Shaping a minibinder against a HicB family protein

A surface that mixes carboxylates with exposed nonpolar side chains sets a binder two competing tasks: to shield the nonpolar groups from water, and to leave each charge either solvated or paired. The site considered here, on a HicB family protein from Schleiferilactobacillus harbinensis, is such a surface, and its partner is a helical minibinder of 74 residues. All structures and binding outcomes below are predicted, not measured.

Target sequence: MSDKFIAYPAIFHPTHDARDLYLVKFPDLLHTFTEGYGLADAYLMASDVLAEMNYNQKDLPEPSNPKTFKLENEDFTAVVSANLSAKKRQLRRHVRKNVTIPADLATWAEDADINLSAALAEALAAKHKKMKS

Starting binder: SLEDRVIAARREFRPTPENNDPEIREEAEEFMDEVIEELKENGESEETIEEGRILKKNLLFFVDKYSEYLERNQ

The two are predicted to dock like this:
Amino acid sequence: MSDKFIAYPAIFHPTHDARDLYLVKFPDLLHTFTEGYGLADAYLMASDVLAEMNYNQKDLPEPSNPKTFKLENEDFTAVVSANLSAKKRQLRRHVRKNVTIPADLATWAEDADINLSAALAEALAAKHKKMKS
Amino acid sequence: SLEDRVIAARREFRPTPENNDPEIREEAEEFMDEVIEELKENGESEETIEEGRILKKNLLFFVDKYSEYLERNQ
Repeated sequence: MSDKFIAYPAIFHPTHDARDLYLVKFPDLLHTFTEGYGLADAYLMASDVLAEMNYNQKDLPEPSNPKTFKLENEDFTAVVSANLSAKKRQLRRHVRKNVTIPADLATWAEDADINLSAALAEALAAKHKKMKS
Repeated sequence: SLEDRVIAARREFRPTPENNDPEIREEAEEFMDEVIEELKENGESEETIEEGRILKKNLLFFVDKYSEYLERNQ
């Protein structure tokens, strides 16, 4: 099973401020925009935001021909790609949650070298599966 | 526009080498939660409220990404 890749044209707008700021947007994609300091940073941020905002979309529009874009002075286009499958795997990151558990269980778990985060994740996964999505 | 508010917020909530406090992310989240609540209180459409939620994701992505960059390059 191979990863899913997408590619879309983005518009880069150099702002000429002292920090070499570029604004980036994807005309084909809803609310998919970012910025970067320097062209390399802007390009990398563009790839990241492309994946972040679109990894869970069932239906993505066809990429436009960038020649149809109306560009402001100094704007330019570049085609940016992203690996949506990698983004999905990355977003399975653990989040920090504060919980309260009985003190005797907390002491036992510490003595037994139990990973509390892993134990909680397993319990929640089991409940989610039992509820059938 | 709501997009303009997010663009402006990026300047306020951008982590820096001098200040990469995890509370920056919390502050950005609270800011967007207040924006979304304002939309609801003003009777904006569900489409506009959902737009706010999407833009919240965009802002928090920006904050998280730059904070991760700073941590890797310390």

Binder helix 1 lays E3, V6, I7 and R10 against F33 on a target strand. On binder helix 3, E51, I54 and L55 gather around the target's loop residue H31, while F61 and K65 meet the target helix bearing M45, D48, V49 and E52. Each mutant is compared with the parent, meaning the best design so far.

Applied to this binder, Y69R is predicted to benefit binding. The tyrosine, on helix 3, has no stable contact with the target, whereas arginine forms a salt bridge with target D41 and rests against M45. A cation suits this acidic helix, although the gain could also come from removing the aromatic ring. This mutant becomes the parent.

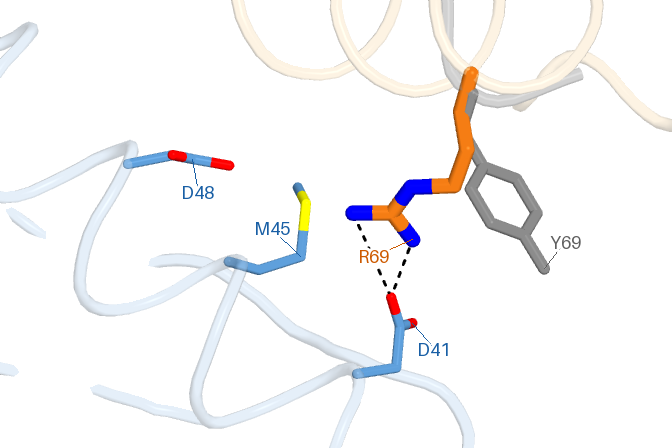
Y69R with target D41, M45 and D48, showing the old side chain in gray, the new one in orange and target residues in blue. Here and below, any dashes link polar atoms that lie close in one sampled model; the discussion ignores those that don't recur across predictions.

The next substitution is F61K, and the predicted outcome is a decline in binding. Phenylalanine lies across target D48, V49 and E52, while lysine reaches only E52, with which it pairs. The new salt bridge apparently cannot repay the loss of a broad ring covering the valine and the carbon portions of the two acids. F61 stays.

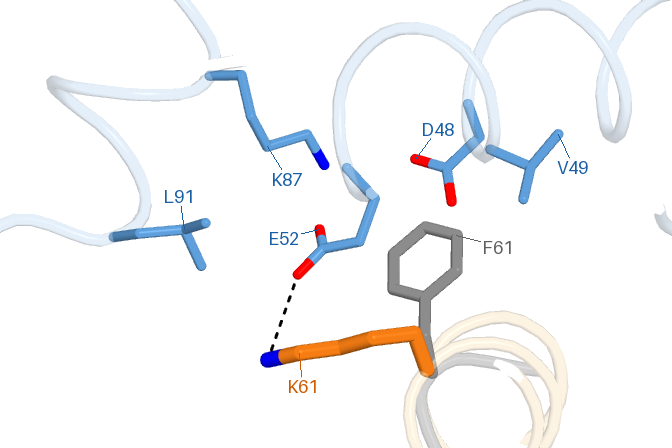
F61K with target D48, V49, E52, K87 and L91.

E51S is expected to bind more tightly than the parent. Both side chains touch target H31, but serine also forms a hydrogen bond to it. A short, neutral hydroxyl may fit beside the histidine better than a carboxylate, which is costly to desolvate. E51S joins Y69R in the parent.

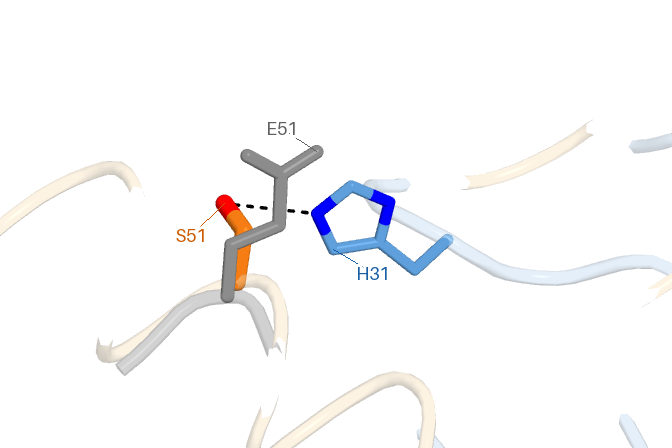
E51S beside target H31.

According to the prediction, the I49V mutant binds much as the parent does. Although position 49 belongs to helix 3, neither residue there makes a lasting target contact, so trimming one carbon plausibly matters little. The parent keeps I49.

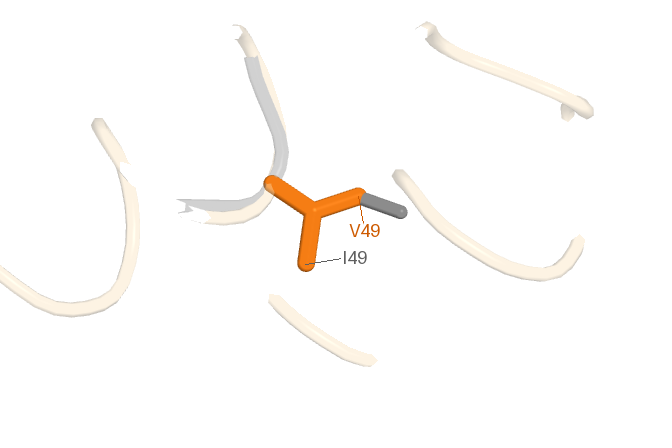
I49V, with the old binder overlaid on the new pose and no target residue near enough to draw.

Modelling F61E suggests far poorer binding. The ring's contacts with target D48, V49 and E52 vanish, and glutamate finds no steady partner. The binder also shifts: its L2 and E3 make new contacts with target H31, its R14 moves from target Y37 to L21, and its R10 and I54 leave target T34 and H31, respectively. Like lysine, glutamate gives up the aromatic surface, but it also brings negative charge between two acids, which probably explains the heavier penalty. The substitution is discarded.

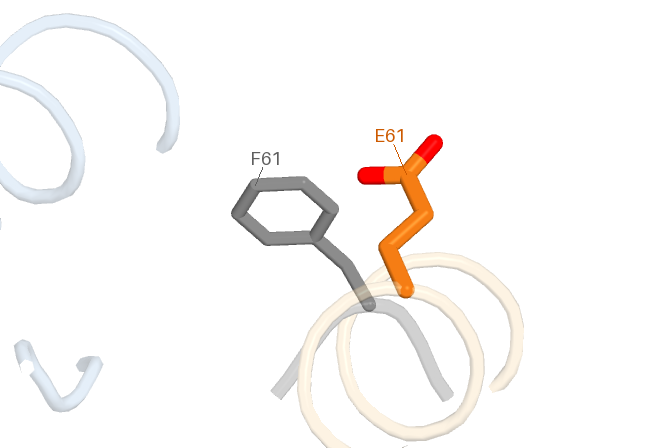
F61E, with the old binder superimposed on the new pose and no target residue within drawing range.

Put simply, Y66V is predicted to make the binder hold the target more tightly. The tyrosine on helix 3 hydrogen-bonds to target D41 and leans on M45, whereas valine only grazes M45. Elsewhere, binder R14 gains a salt bridge with target E35. The local contacts alone do not explain the gain, but a smaller residue may let its neighbours settle better. Y66V is carried forward.

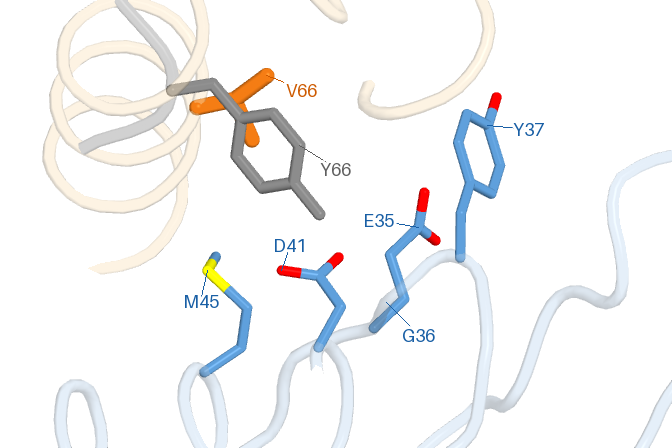
Y66V with target E35, G36, Y37, D41 and M45.

In this new parent, V66F is predicted to be detrimental. Phenylalanine reaches target E35, G36, Y37 and M45, much more than valine does, but binder F62 loses its own contact with M45. Both aromatic residues thus fare worse than valine, suggesting that a ring here crowds the neighbouring packing. Extra contacts at one position need not improve the whole interface, and V66 is retained.

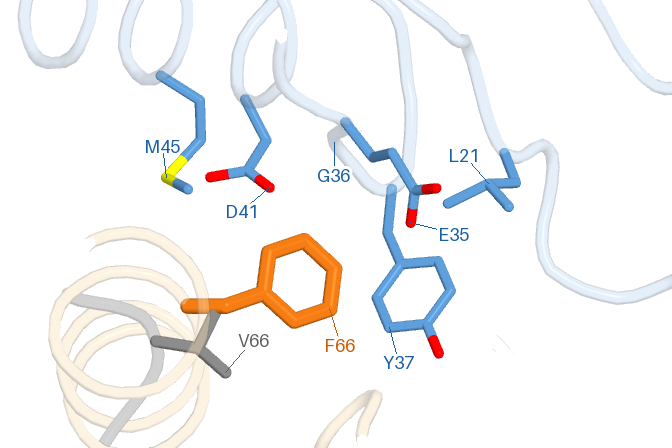
V66F with target L21, E35, G36, Y37, D41 and M45.

The substitution K65R is made, and computed binding is essentially unchanged. Both residues lie against target M45 and D48. Arginine adds a salt bridge to D48 but also approaches the positive charge of target K87, so attraction and repulsion may partly cancel. The parent keeps lysine.

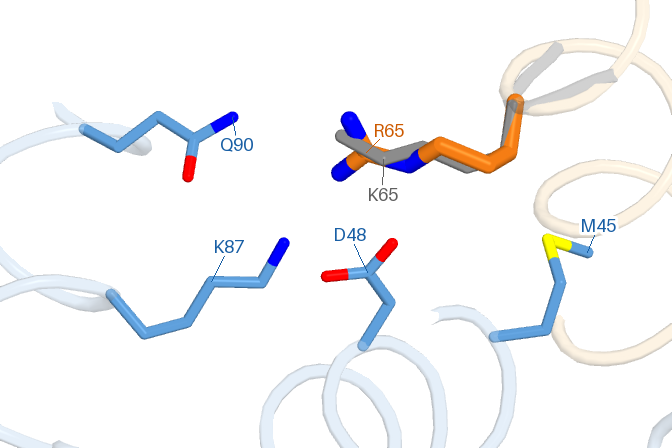
K65R with target M45, D48, K87 and Q90.

I54E is expected to be about indistinguishable from the parent. Glutamate rests on target H31 as isoleucine does, although binder E3 loses its hydrogen bond and packing with that histidine. The methylene groups of glutamate may supply all the surface this position needs. The substitution is not adopted.

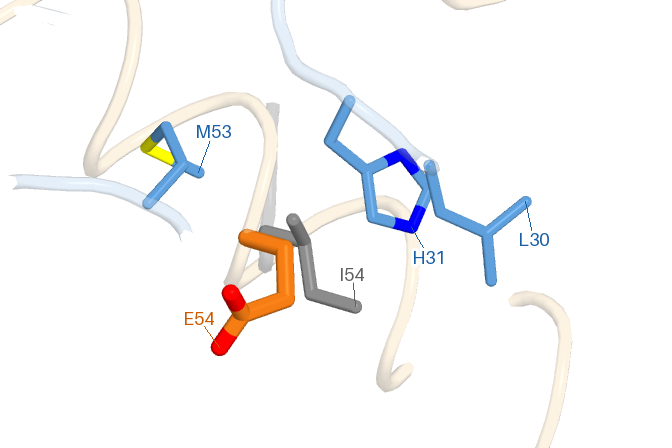
I54E with target L30, H31 and M53.

By prediction, the D64V mutant binds no differently from the parent. Removing a negative charge from helix 3 might seem useful against an acidic site, but neither aspartate nor valine consistently touches the target from here. D64 remains.

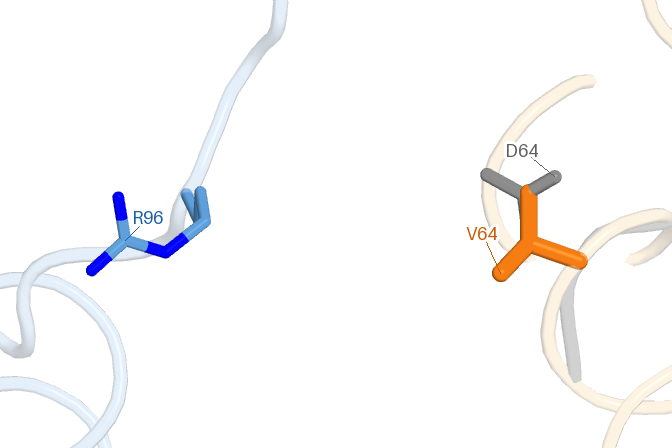
D64V with target R96.

Modelling R25T suggests unchanged binding. This position is on helix 2, and neither the long cation nor the short hydroxyl side chain has a regular partner on the target, which presumably accounts for the indifference. R25 is kept.

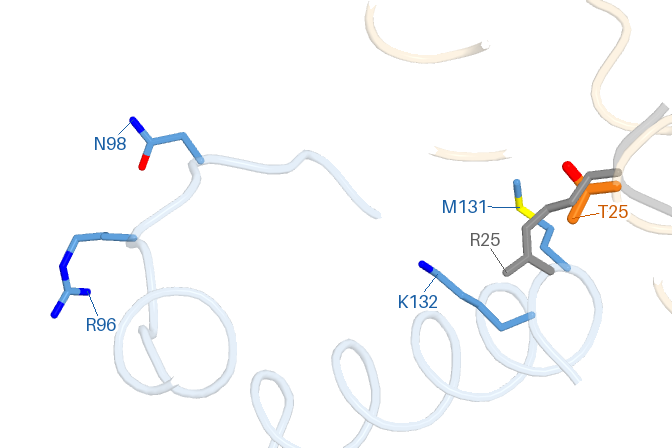
R25T with target R96, N98, M131 and K132.

R10M is predicted to tighten the binder's grip. Arginine, on helix 1, contacts target T34 and forms a salt bridge with E35. Methionine still touches both and also reaches F33. Nearby, binder I7 now meets target L23 and binder R11 meets target L21, while binder R14 loses its bridge to E35 and binder N58 its packing on F33. A flexible nonpolar side chain seems to suit the hydrophobic face of these strands well enough to outweigh the lost ion pairs. R10M enters the parent.

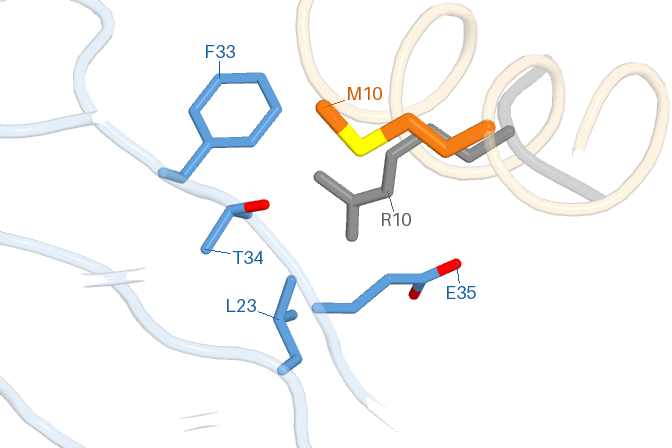
R10M with target L23, F33, T34 and E35.

Applied to the parent that now carries M10, K65R is again predicted to be neutral. Arginine preserves the contacts with target M45 and D48 and adds the D48 salt bridge, this time without a close approach to K87. Repulsion is therefore unlikely to be the whole explanation for the earlier result, and the bridge itself may be worth little. K65 stays.

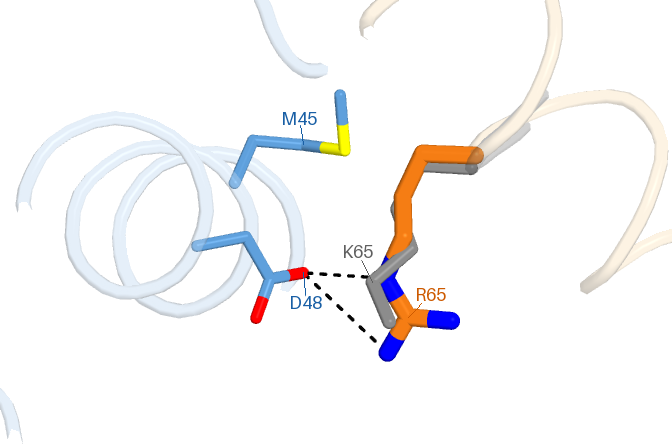
K65R with target M45 and D48.

With K57R, the predicted outcome is no appreciable change. Lysine, on helix 3, lies against target E52 and M53. Arginine exchanges this packing for a salt bridge with E52 and hydrogen bonds to the E52 backbone and to target Y55. Polar contacts must compete with water, which may make the exchange an even one. The parent retains K57.

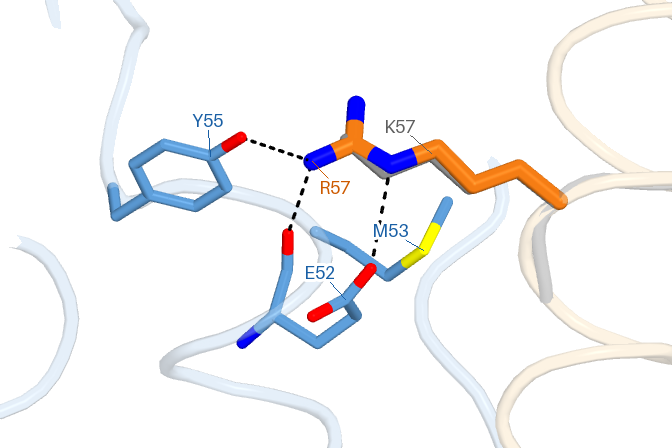
K57R with target E52, M53 and Y55.

R11K is expected to bind about as well as the parent. On helix 1, lysine maintains the salt bridge with target E35 but gives up arginine's contact with L21, while binder R14 regains its bridge to E35. Either cation appears adequate here, and R11 is left in place.

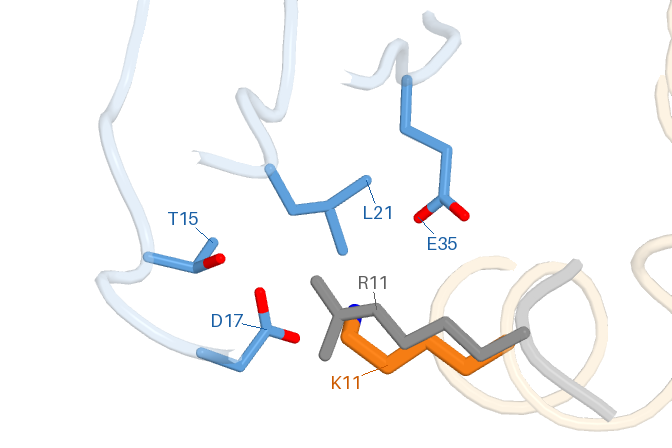
R11K with target T15, D17, L21 and E35.

According to the prediction, the R69P mutant binds much like the parent. Arginine by now bridges to target D41 and D48 and touches L44 and M45. Proline keeps none of these contacts, although binder R11 gains a salt bridge with target D17. The contacts do not readily explain this tolerance. Proline may do little harm so near the end of the chain, and the earlier benefit of Y69R may reflect the loss of tyrosine, or may have faded as the parent changed. R69 is retained.

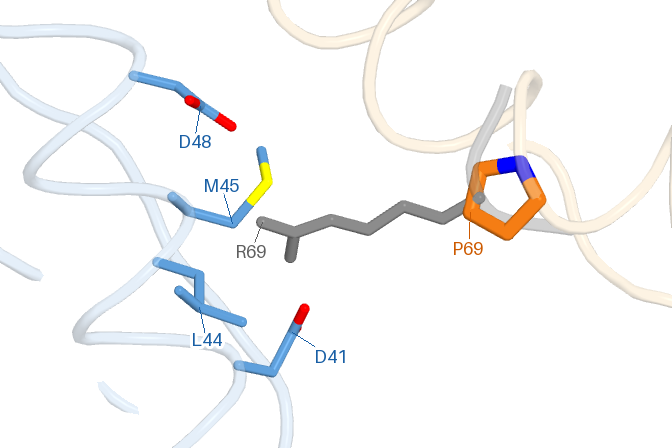
R69P with target D41, L44, M45 and D48.

The best design of the series is Y69R+E51S+Y66V+R10M. It is predicted to bind far better than the starting binder, and its interface is modelled with confidence.

Final binder: SLEDRVIAAMREFRPTPENNDPEIREEAEEFMDEVIEELKENGESEETIESGRILKKNLLFFVDKVSERLERNQ

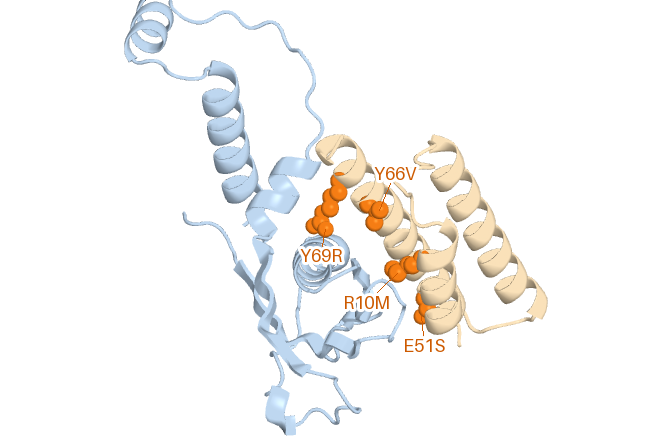
The final complex, with the target in pale blue, the binder in pale orange and the side chains that differ from the start as orange spheres.

Against this target, the predictions favor a binder that covers the nonpolar patches among the acids. The clearest preference is for phenylalanine at binder position 61, spanning target D48, V49 and E52, with binder F62 alongside on target E35 and M45. Target F33 is surrounded by the binder's hydrophobic V6, I7, M10 and L55, and methionine is preferred to arginine at position 10. Beside target H31, a small hydrogen-bonding residue is favored at binder position 51. Binder N58 hydrogen-bonds to the backbone of target H31 and F33, although no mutant tests its importance.

The binder's cations at 11, 57, 65 and 69 complement the target's acids, but lysine and arginine serve about equally at the first three, and the charge at 69 appears dispensable in the final design. The predictions argue against a charged residue at 61, above all an acidic one, and against an aromatic ring at 66, where the smaller valine does better despite hardly reaching the target.